# Reshaping an antibody interface on an acetolactate synthase subunit

The target was the small subunit of acetolactate synthase isozyme 2 from Marinobacter: MNQVIPSSTTTSNRHVLHCRMQSEPAGLERLCRVVRVRGFRIAGMSVESSGEHFDIALTLEGSRSISMLQSQLLKLHTVGEVVLGAQQARSVA

The starting binder was an antibody Fv: VH: EVQLVESGGNLVQPGGSLRLSCEVSGFTISSYAMSWVRQAPGQGLEWLSIIKLGGLTFYAESVKDRFTISRPDSKNTLYLQMNSLRAEDTGTYFCARDYYYYDPELQVWGQGTTVTVSS VL: DIQMTQSPSSLSASVGDRVTITCQASQDIDYDINWYQQKPGKAPKLLIYGASNLATGVSSKFSGSGSGTHFTLTISSLQPEDIATYYCQQSVFNPLSFGGGTKVEIK

Computed backbone of the complex, before any changes:
Amino acid sequence: MNQVIPSSTTTSNRHVLHCRMQSEPAGLERLCRVVRVRGFRIAGMSVESSGEHFDIALTLEGSRSISMLQSQLLKLHTVGEVVLGAQQARSVA
Amino acid sequence: EVQLVESGGNLVQPGGSLRLSCEVSGFTISSYAMSWVRQAPGQGLEWLSIIKLGGLTFYAESVKDRFTISRPDSKNTLYLQMNSLRAEDTGTYFCARDYYYYDPELQVWGQGTTVTVSS
Amino acid sequence: DIQMTQSPSSLSASVGDRVTITCQASQDIDYDINWYQQKPGKAPKLLIYGASNLATGVSSKFSGSGSGTHFTLTISSLQPEDIATYYCQQSVFNPLSFGGGTKVEIK
């Protein structure tokens, strides 16, 4: 896989996260800011509001530790759950 | 009327254990995040722990691995189990209903219960 | 974790004086700061939330300002009923954290 001719782009790691948080006015902005500051790009996002909660699915790209991002998202005061989905595009250990 | 009443504060020896209770009325406890905050005599406020919607918990480093926050279903009561107590755990312990962001007027505090850890 | 550095730790002022208390956050918390008043033997009372929003029933002599890492609480005209200890608190990341408090007295 790693050839003499490296691909024109570094292989992007792609992750799915599911997050549940209180539906407070600035909640999505705070969540997205943590994602950005921790070095991930949002490739997709869906939000479903149910009562006083947001249920959020994020498709993320980045080479940093996804479990580190999960722990940072859980520190947000209004976030109650962050679950990792299918892992993508990394060399199998 | 929304009320929080702490109880279980007592005199205890270093290394001992104590369980604090916070009985709530006027709301369903599982619908809110709930916190414990303490204050040593003559000192400032120290946030200790939270249990969030869905049951996620966080602890201040000073009490991590020694204290456990819980709120069993079917009871309208928040608990703080305190183990391996130290003299610096002496203080008044408040329970508080936390609030949703931009609705902080839902925040409610109890009046506190006093814990003394003496050698 | 986020530290909140509050100053001064105590102050003494005359009736009618304008009083200013400051808080510095160890990292950017946008507007996510609360201010509390605590009288001896009582639970804290919320005064200001979101840096500058007055809680219901709180006198308009209290005001808050700031964003990012630097915040102030102002009492426009100090009165005897304002003798208390005042605390800031960041409200965005767990573990939540309070400033060290400012004891306000009248002299």
């Amino acid at each position: 896989m790693n050839q003499v001719i490296p691909s024109s782009t570094t292989t992007s790691n792609r992750h799915v996260l599911h997050c549940r948080m209180q539906s407070e006015p600035a909640g999505l902005e705070r969540l997205c800011r943590v994602v950005r500051v921790r070095g991930f790009r949002i490739a997709g996002m869906s939000v479903e509001s149910s009562g006083e909660h947001f249920d959020i699915a994020l498709t993320l790209e980045g080479s940093r530790s996804i479990s580190m991002l999960q722990s940072q998202l859980l520190k947000l005061h209004t976030v109650g759950e962050v679950v990792l989905g299918a892992q993508q595009a990394r060399s199998v250990a | 009327e929304v009320q929080l009443v702490e109880s279980g504060g007592n005199l205890v020896q270093p290394g001992g254990s104590l369980r604090l209770s916070c009985e709530v009325s006027g709301f369903t406890i599982s619908s809110y995040a709930m916190s414990w905050v303490r204050q040593a005599p003559g000192q400032g406020l120290e946030w200790l722990s939270i249990i969030k919607l869905g049951g996620l918990t966080f602890y201040a480093e000073s009490v991590k691995d020694r204290f456990t926050i819980s709120r069993p279903d079917s009871k309208n009561t928040l608990y703080l189990q305190m183990n391996s107590l130290r003299a610096e755990d002496t203080g008044t312990y408040f329970c508080a209903r936390d609030y949703y962001y931009y609705d902080p007027e839902l925040q409610v505090w109890g009046q506190g219960t006093t814990v003394t850890v003496s050698s | 974790d986020i530290q909140m550095t509050q100053s001064p730790s105590s102050l003494s002022a005359s009736v009618g004086d304008r009083v200013t208390i400051t808080c510095q956050a160890s990292q950017d918390i946008d507007y996510d700061i609360n201010w509390y008043q605590q009288k001896p033997g009582k639970a804290p009372k919320l005064l200001i939330y979101g840096a500058s929003n007055l809680a219901t029933g709180v006198s308009s002599k209290f005001s808050g300002s700031g964003s990012g890492t630097h915040f102030t609480l102002t009492i426009s005209s100090l009165q005897p009923e304002d003798i208390a200890t005042y605390y800031c608190q960041q409200s965005v990341f767990n573990p939540l954290s309070f400033g060290g408090g400012t004891k306000v007295e009248i002299k």

Binder residues are marked VH or VL and numbered sequentially along each chain; unmarked residues belong to the target. All structures and binding outcomes here were predicted by computer, and none was measured.

The site combined helical residues (Arg30, Arg33, Val34, Leu74 and Lys75), the loop from Leu76 to Val79, and a patch around Gln22, Glu24, Pro25 and Glu52. VL met the helical arginines with aspartates, the third VH loop laid tyrosines across the patch, and both chains reached His77. Each candidate was compared with the best so far, called the working design.

## Candidate 1

Three mutations came together: VH Gln107 to Gly, VL Val92 to Leu and VL Asn94 to Met. VH Gln107 had no steady contact. VL Val92 and VL Asn94 formed backbone hydrogen bonds with His77 and Lys75 respectively, and the asparagine also bonded to His77.

The candidate ranked higher and became the working design. Both backbone bonds survived, while the leucine packed against Arg30 and the methionine against Lys75 and His77. Longer nonpolar side chains may have covered more surface, though no mutation was isolated.

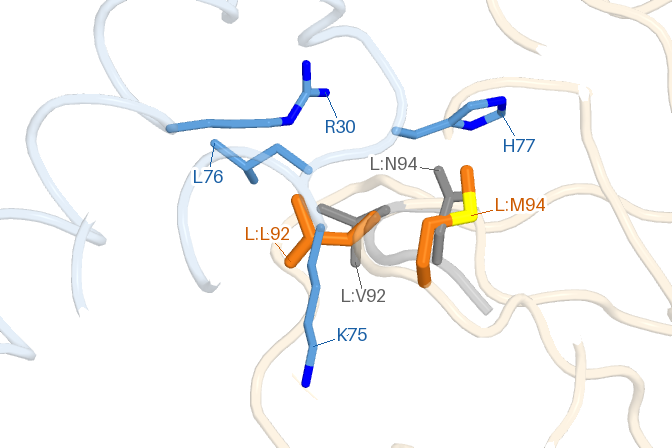
VL Val92 to Leu and VL Asn94 to Met, with old side chains gray, new ones orange, and target Arg30, Lys75, Leu76 and His77 blue. Each close-up shows one of several predicted models, with close polar atoms joined by dashes; the text counts only contacts that most of the models share.

## Candidate 2

VH Ile50, which grazed His77, became Lys. VH Tyr100, resting on Gln22, became Thr, and VL Phe93, nestled against Val34, Lys75 and Leu76, became Leu.

This combination ranked far lower, with no reliable binding geometry. Losing aromatic surface or introducing a charge near His77 could each have been responsible.

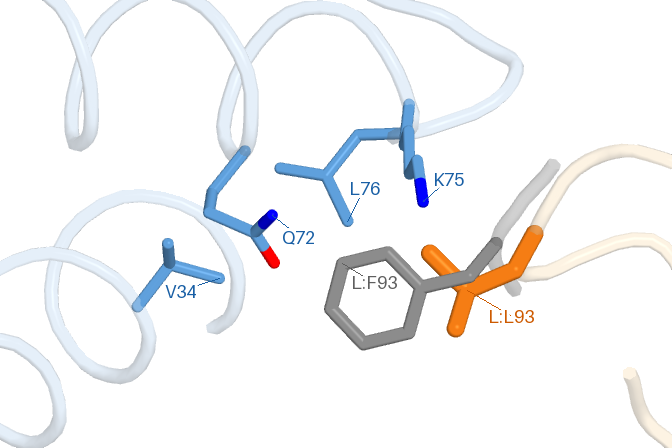
VL Phe93 to Leu beside Val34, Gln72, Lys75 and Leu76.

## Candidate 3

The mutations were VH Lys52 to Val and VH Tyr102 to His. The lysine hydrogen-bonded to the backbone of Leu74, Leu76 and Val79; the tyrosine lay against Ser23 and Pro25.

The candidate came out far behind in the prediction and could not be placed with confidence. Valine is short and has no side-chain donor for backbone carbonyls, making it the likelier culprit.

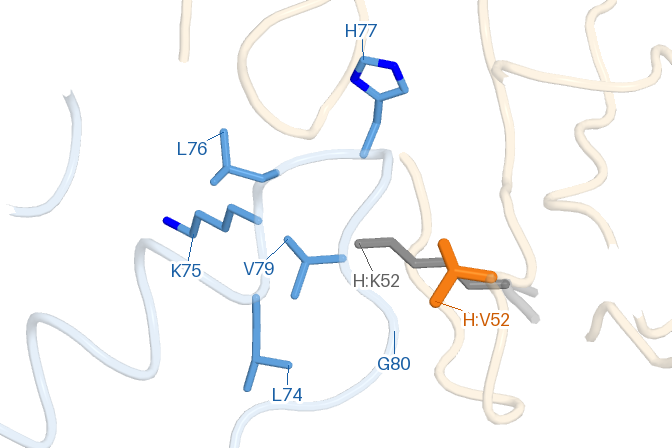
VH Lys52 to Val beside the stretch from Leu74 to Gly80.

## Candidate 4

VH Tyr100, which packed against Gln22, was changed to Arg.

The ranking hardly moved, so the tyrosine stayed. Arginine kept the Gln22 contact and added a salt bridge with Glu52. Pairing charges means stripping water from both, which may have cancelled the benefit.

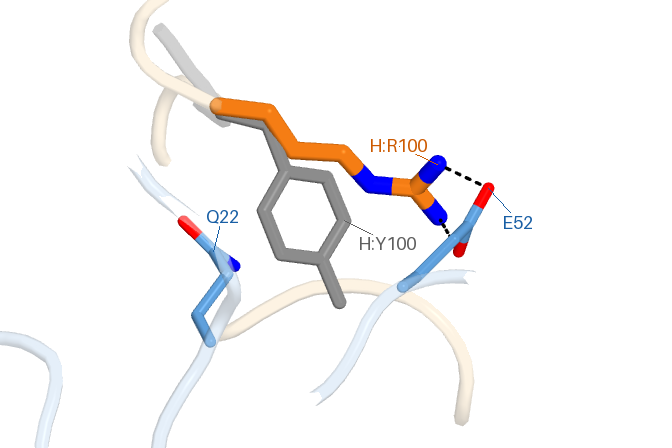
VH Tyr100 to Arg with Gln22 and Glu52.

## Candidate 5

VL Asp32 to Tyr replaced a salt-bridge partner of Arg30, and VL Leu96 to Glu replaced a side chain lying against His77.

The pair ranked lower. The tyrosine packed and hydrogen-bonded with Glu24, the glutamate did likewise with His77, and VL Asp30 took over the bridge to Arg30. The new bonds may not have repaid the cost of enclosing a charge where leucine had been.

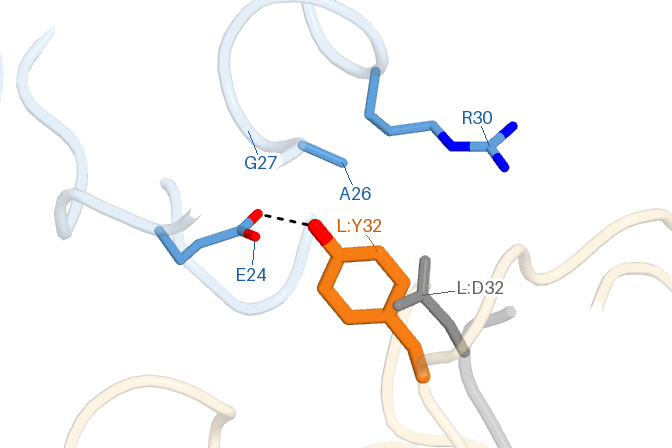
VL Asp32 to Tyr near Glu24, Ala26, Gly27 and Arg30.

## Candidate 6

VH Tyr102, in contact with Ser23 and Pro25, became Asp.

This candidate came out about level and was not kept. The aspartate made no lasting contact, suggesting that the ring had contributed little. That also strengthened the suspicion on the loss of VH Lys52 in candidate 3.

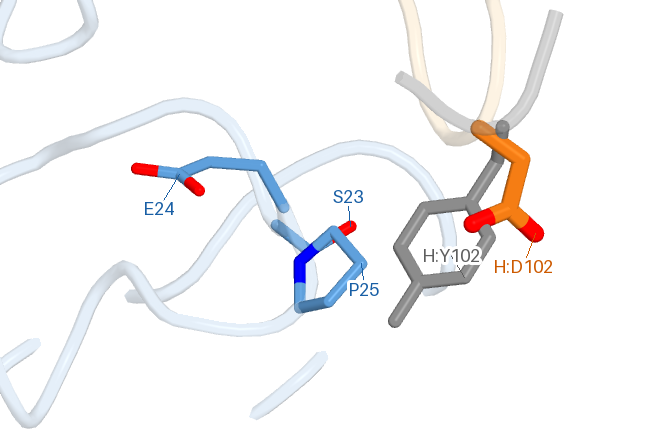
VH Tyr102 to Asp near Ser23, Glu24 and Pro25.

## Candidate 7

Here VH Leu56 changed to Glu, VL Leu92 to Lys and VL Phe93 to Tyr. The old side chains had packed against Leu74, against Arg30, and against Val34, Lys75 and Leu76, respectively.

It ranked far lower, and its position on the target was uncertain. Every mutation added polarity to a nonpolar contact, and the lysine might also have been repelled by Arg30.

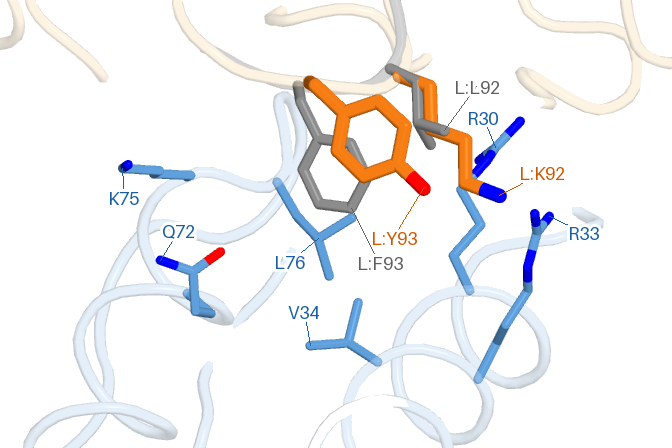
VL Leu92 to Lys and VL Phe93 to Tyr, overlaid on the working design's pose near Arg30, Arg33, Val34, Lys75 and Leu76.

## Candidate 8

VL Asp32 to Ala shortened the residue that formed a salt bridge with Arg30.

The mutation came out ahead in the prediction and was carried forward. Alanine only brushed Arg30, while VL Asp30 supplied the bridge instead. One acid was apparently enough here, and removing its neighbor may have eased repulsion within the loop.

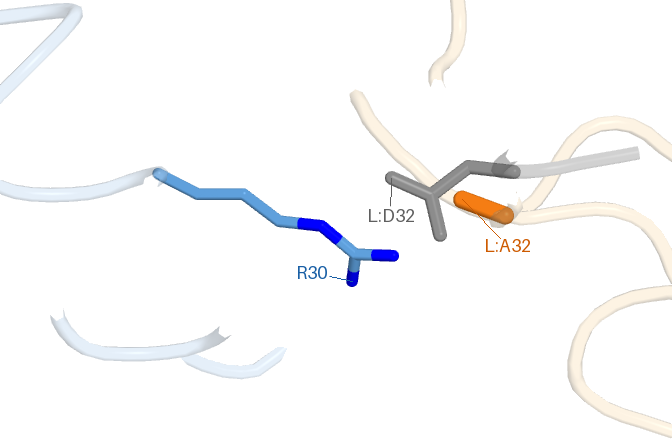
VL Asp32 to Ala beside Arg30.

## Candidate 9

VH Tyr102, then touching Ser23, became Thr. VL Met94, which packed against Lys75 and His77 and bonded to the Lys75 backbone, became Val.

The ranking was essentially unchanged, and the working design stood. Threonine barely reached the target, and valine kept the Lys75 contacts but lost His77. Neither large side chain seemed essential.

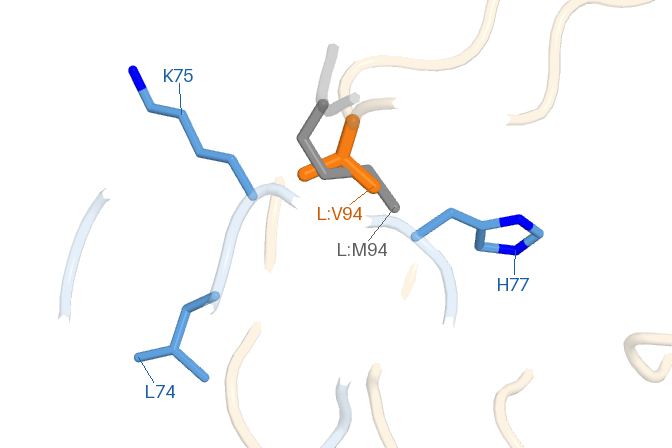
VL Met94 to Val near Leu74, Lys75 and His77.

## Candidate 10

VL Leu96, which sat against His77, was mutated to Gln.

This candidate fell behind in the prediction. Glutamine made only glancing contact with His77, and VL Ser91 lost a hydrogen bond to that residue. As candidate 5 had hinted, the histidine ring seemed better served by a nonpolar neighbor here.

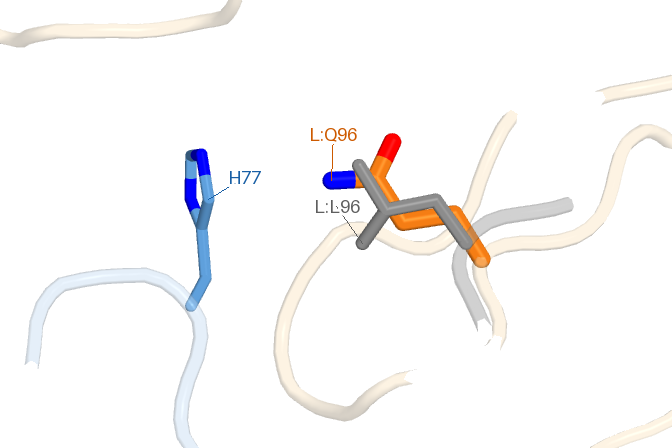
VL Leu96 to Gln beside His77.

## Candidate 11

VH Tyr99 to Asn altered a residue with a backbone hydrogen bond to Gln22. VL Leu96 to Ile changed the branching of the side chain against His77.

Together they ranked lower. Isoleucine still packed against His77, but asparagine held no steady contact, and VH Tyr101 lost Pro25. A shifted VH loop or a poorer fit by isoleucine could explain the drop.

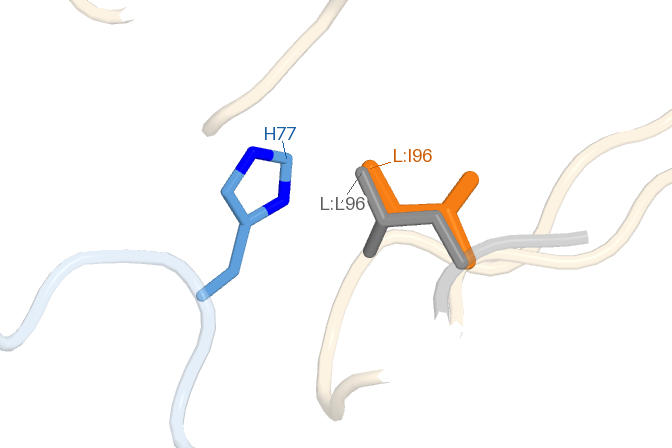
VL Leu96 to Ile beside His77.

## Candidate 12

VH Gly54, just within reach of Gly80, became Glu. VH Leu106, which had no regular target contact, became Arg.

The candidate ranked higher and took over as the working design. The glutamate packed against Gly80, and later models of this design also showed it forming a salt bridge with Arg20. The arginine made no steady contact. Extending the interface onto these strands plausibly helped, though the mutations were not separated.

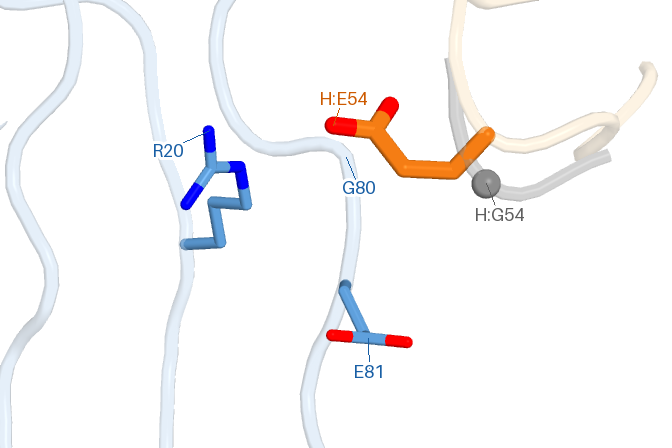
VH Gly54 to Glu near Arg20, Gly80 and Glu81.

## Candidate 13

VH Ala33 to Gly trimmed a residue with no steady contact. VL Met94 to Asp replaced the side chain lying against Lys75 and His77.

These came out ahead in the prediction, and both were kept. The aspartate retained the backbone bond to Lys75 and packed and hydrogen-bonded with His77, while VH Arg106 now paired with Glu52. A short hydrogen-bond acceptor may have suited His77, although the glycine could also have let the loops resettle.

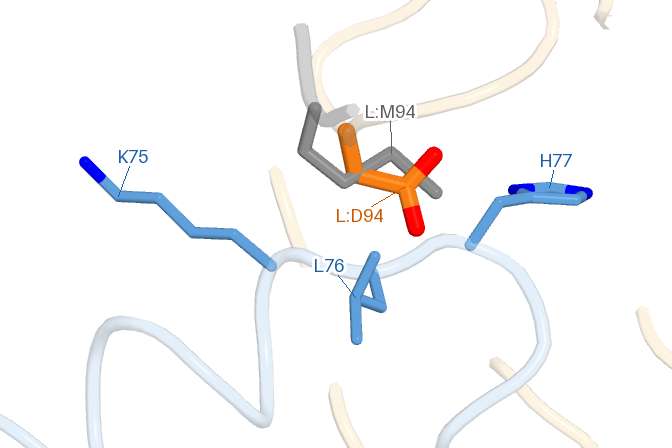
VL Met94 to Asp with Lys75, Leu76 and His77.

## Candidate 14

VH Arg106, the salt-bridge partner of Glu52, became Tyr, and VL Ser91, lightly touching His77, became Leu.

The result ranked lower. Tyrosine found no steady partner, leucine added little at His77, and VH Tyr100 lost its packing with Glu52. A weaker hold on that acidic residue was a plausible cause.

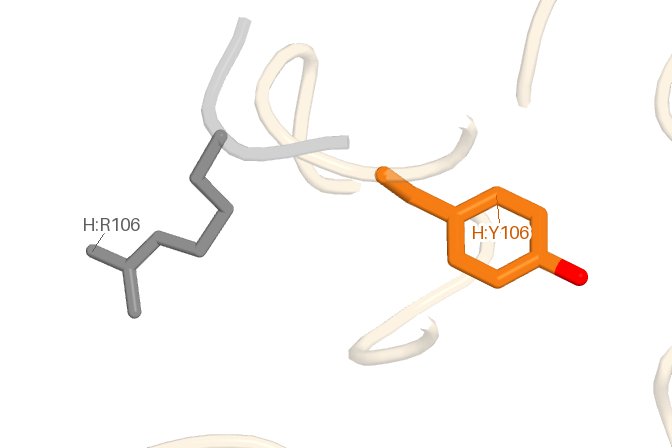
VH Arg106 to Tyr, with the old binder overlaid on the new pose and no target residue close enough to draw.

## Candidate 15

The mutations were VH Glu54 to Ser, VH Leu56 to Asp and VL Leu92 to Ile. The glutamate had engaged Arg20 and Gly80, the VH leucine Leu74, and the VL leucine Arg30, Leu76 and the His77 backbone.

This candidate came out behind in the prediction. Serine hydrogen-bonded to Gly80 but gave up the salt bridge, aspartate put a charge against Leu74, and isoleucine no longer reached Leu76. Any of these might have contributed.

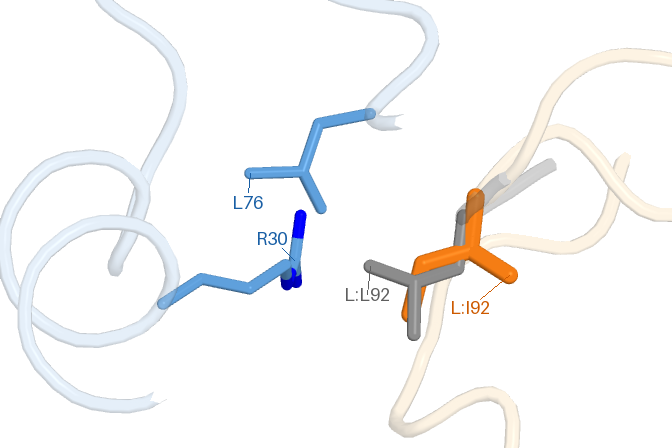
VL Leu92 to Ile near Arg30 and Leu76.

## Candidate 16

VH Glu54 became Met, VH Tyr102 became His and VL Phe93 became Gln. They had contacted, in turn, Arg20 and Gly80; Ser23 through Pro25; and Val34, Lys75 and Leu76.

A lower ranking followed. Methionine packed against Gly80 and Glu81, histidine moved to Glu52, and glutamine kept only Lys75. Since VH position 102 had tolerated change, the lost Arg20 bridge and hydrophobic packing were likelier causes.

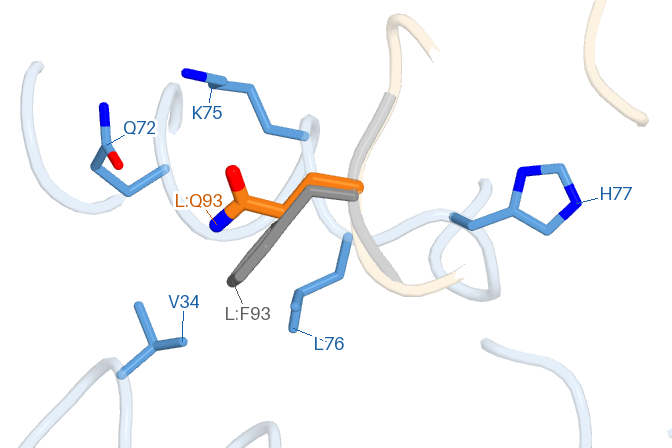
VL Phe93 to Gln near Val34, Lys75, Leu76 and His77.

## Candidate 17

VH Asp98, which hydrogen-bonded to His77, was changed to Ser.

This single mutation ranked lower. Serine scarcely reached His77, VH Lys52 lost its bond to the His77 backbone, and VH Arg106 parted from Glu52. The carboxylate probably both held the histidine and helped organize the surrounding contacts.

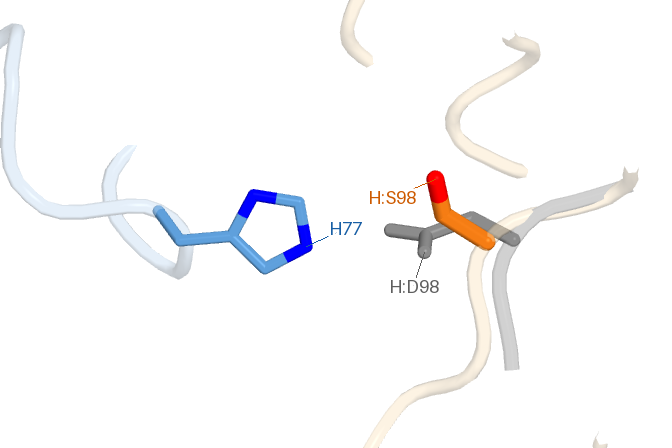
VH Asp98 to Ser beside His77.

## Candidate 18

VH Phe58 to Ser removed a ring from Leu74 and Lys75, and VL Phe93 to Asp removed one from Val34, Lys75 and Leu76.

The pair came out behind in the prediction. Serine made no steady contact, and aspartate touched only Lys75. Small polar side chains presumably could not cover this largely nonpolar surface.

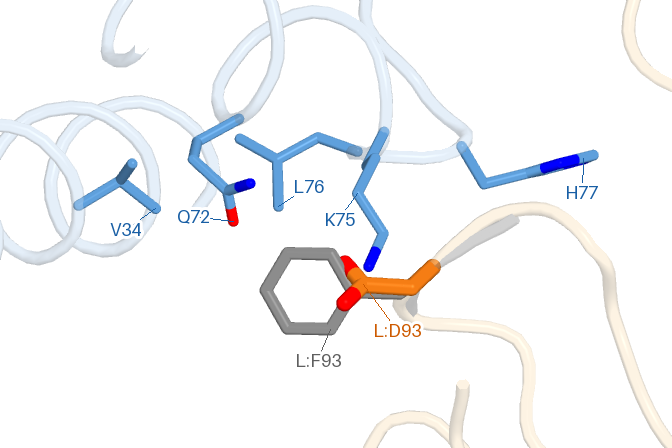
VL Phe93 to Asp near Val34, Lys75, Leu76 and His77.

## The final design

Candidate 13 was the best overall, ranking far higher than the start with a confidently predicted interface. It carried VH Ala33 to Gly, Gly54 to Glu, Leu106 to Arg and Gln107 to Gly, together with VL Asp32 to Ala, Val92 to Leu and Asn94 to Asp.

Its sequence was: VH: EVQLVESGGNLVQPGGSLRLSCEVSGFTISSYGMSWVRQAPGQGLEWLSIIKLEGLTFYAESVKDRFTISRPDSKNTLYLQMNSLRAEDTGTYFCARDYYYYDPERGVWGQGTTVTVSS VL: DIQMTQSPSSLSASVGDRVTITCQASQDIDYAINWYQQKPGKAPKLLIYGASNLATGVSSKFSGSGSGTHFTLTISSLQPEDIATYYCQQSLFDPLSFGGGTKVEIK

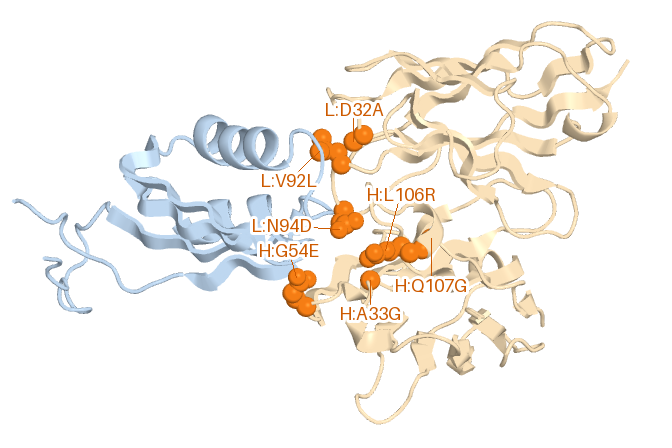
The final complex, with the target pale blue, the binder pale orange and side chains that differ from the start as orange spheres.

## What this target wants

The predictions favored a close grip on Leu74 through Val79, centered on His77. Single mutations supported an aspartate at VH 98 to hydrogen-bond with the histidine and a leucine at VL 96 to pack against it. Combined mutations pointed to lysine at VH 52 for the target backbone, aspartate at VL 94, and nonpolar cover from VL Phe93, VL Leu92, VH Phe58 and VH Leu56.

Around that core, the favored design matched charges: VH Glu54 with Arg20, VH Arg106 with Glu52, VL Asp28 with Arg33 and VL Asp30 with Arg30, with a small alanine at VL 32. VH 102 was permissive, and VH 100 accepted arginine as well as tyrosine.

The predictions argued against shortening VH Lys52 or VH Asp98, shrinking the phenylalanines, or putting polar groups into the leucine contacts. They also showed that an extra salt bridge or hydrogen bond did not by itself make a design rank higher.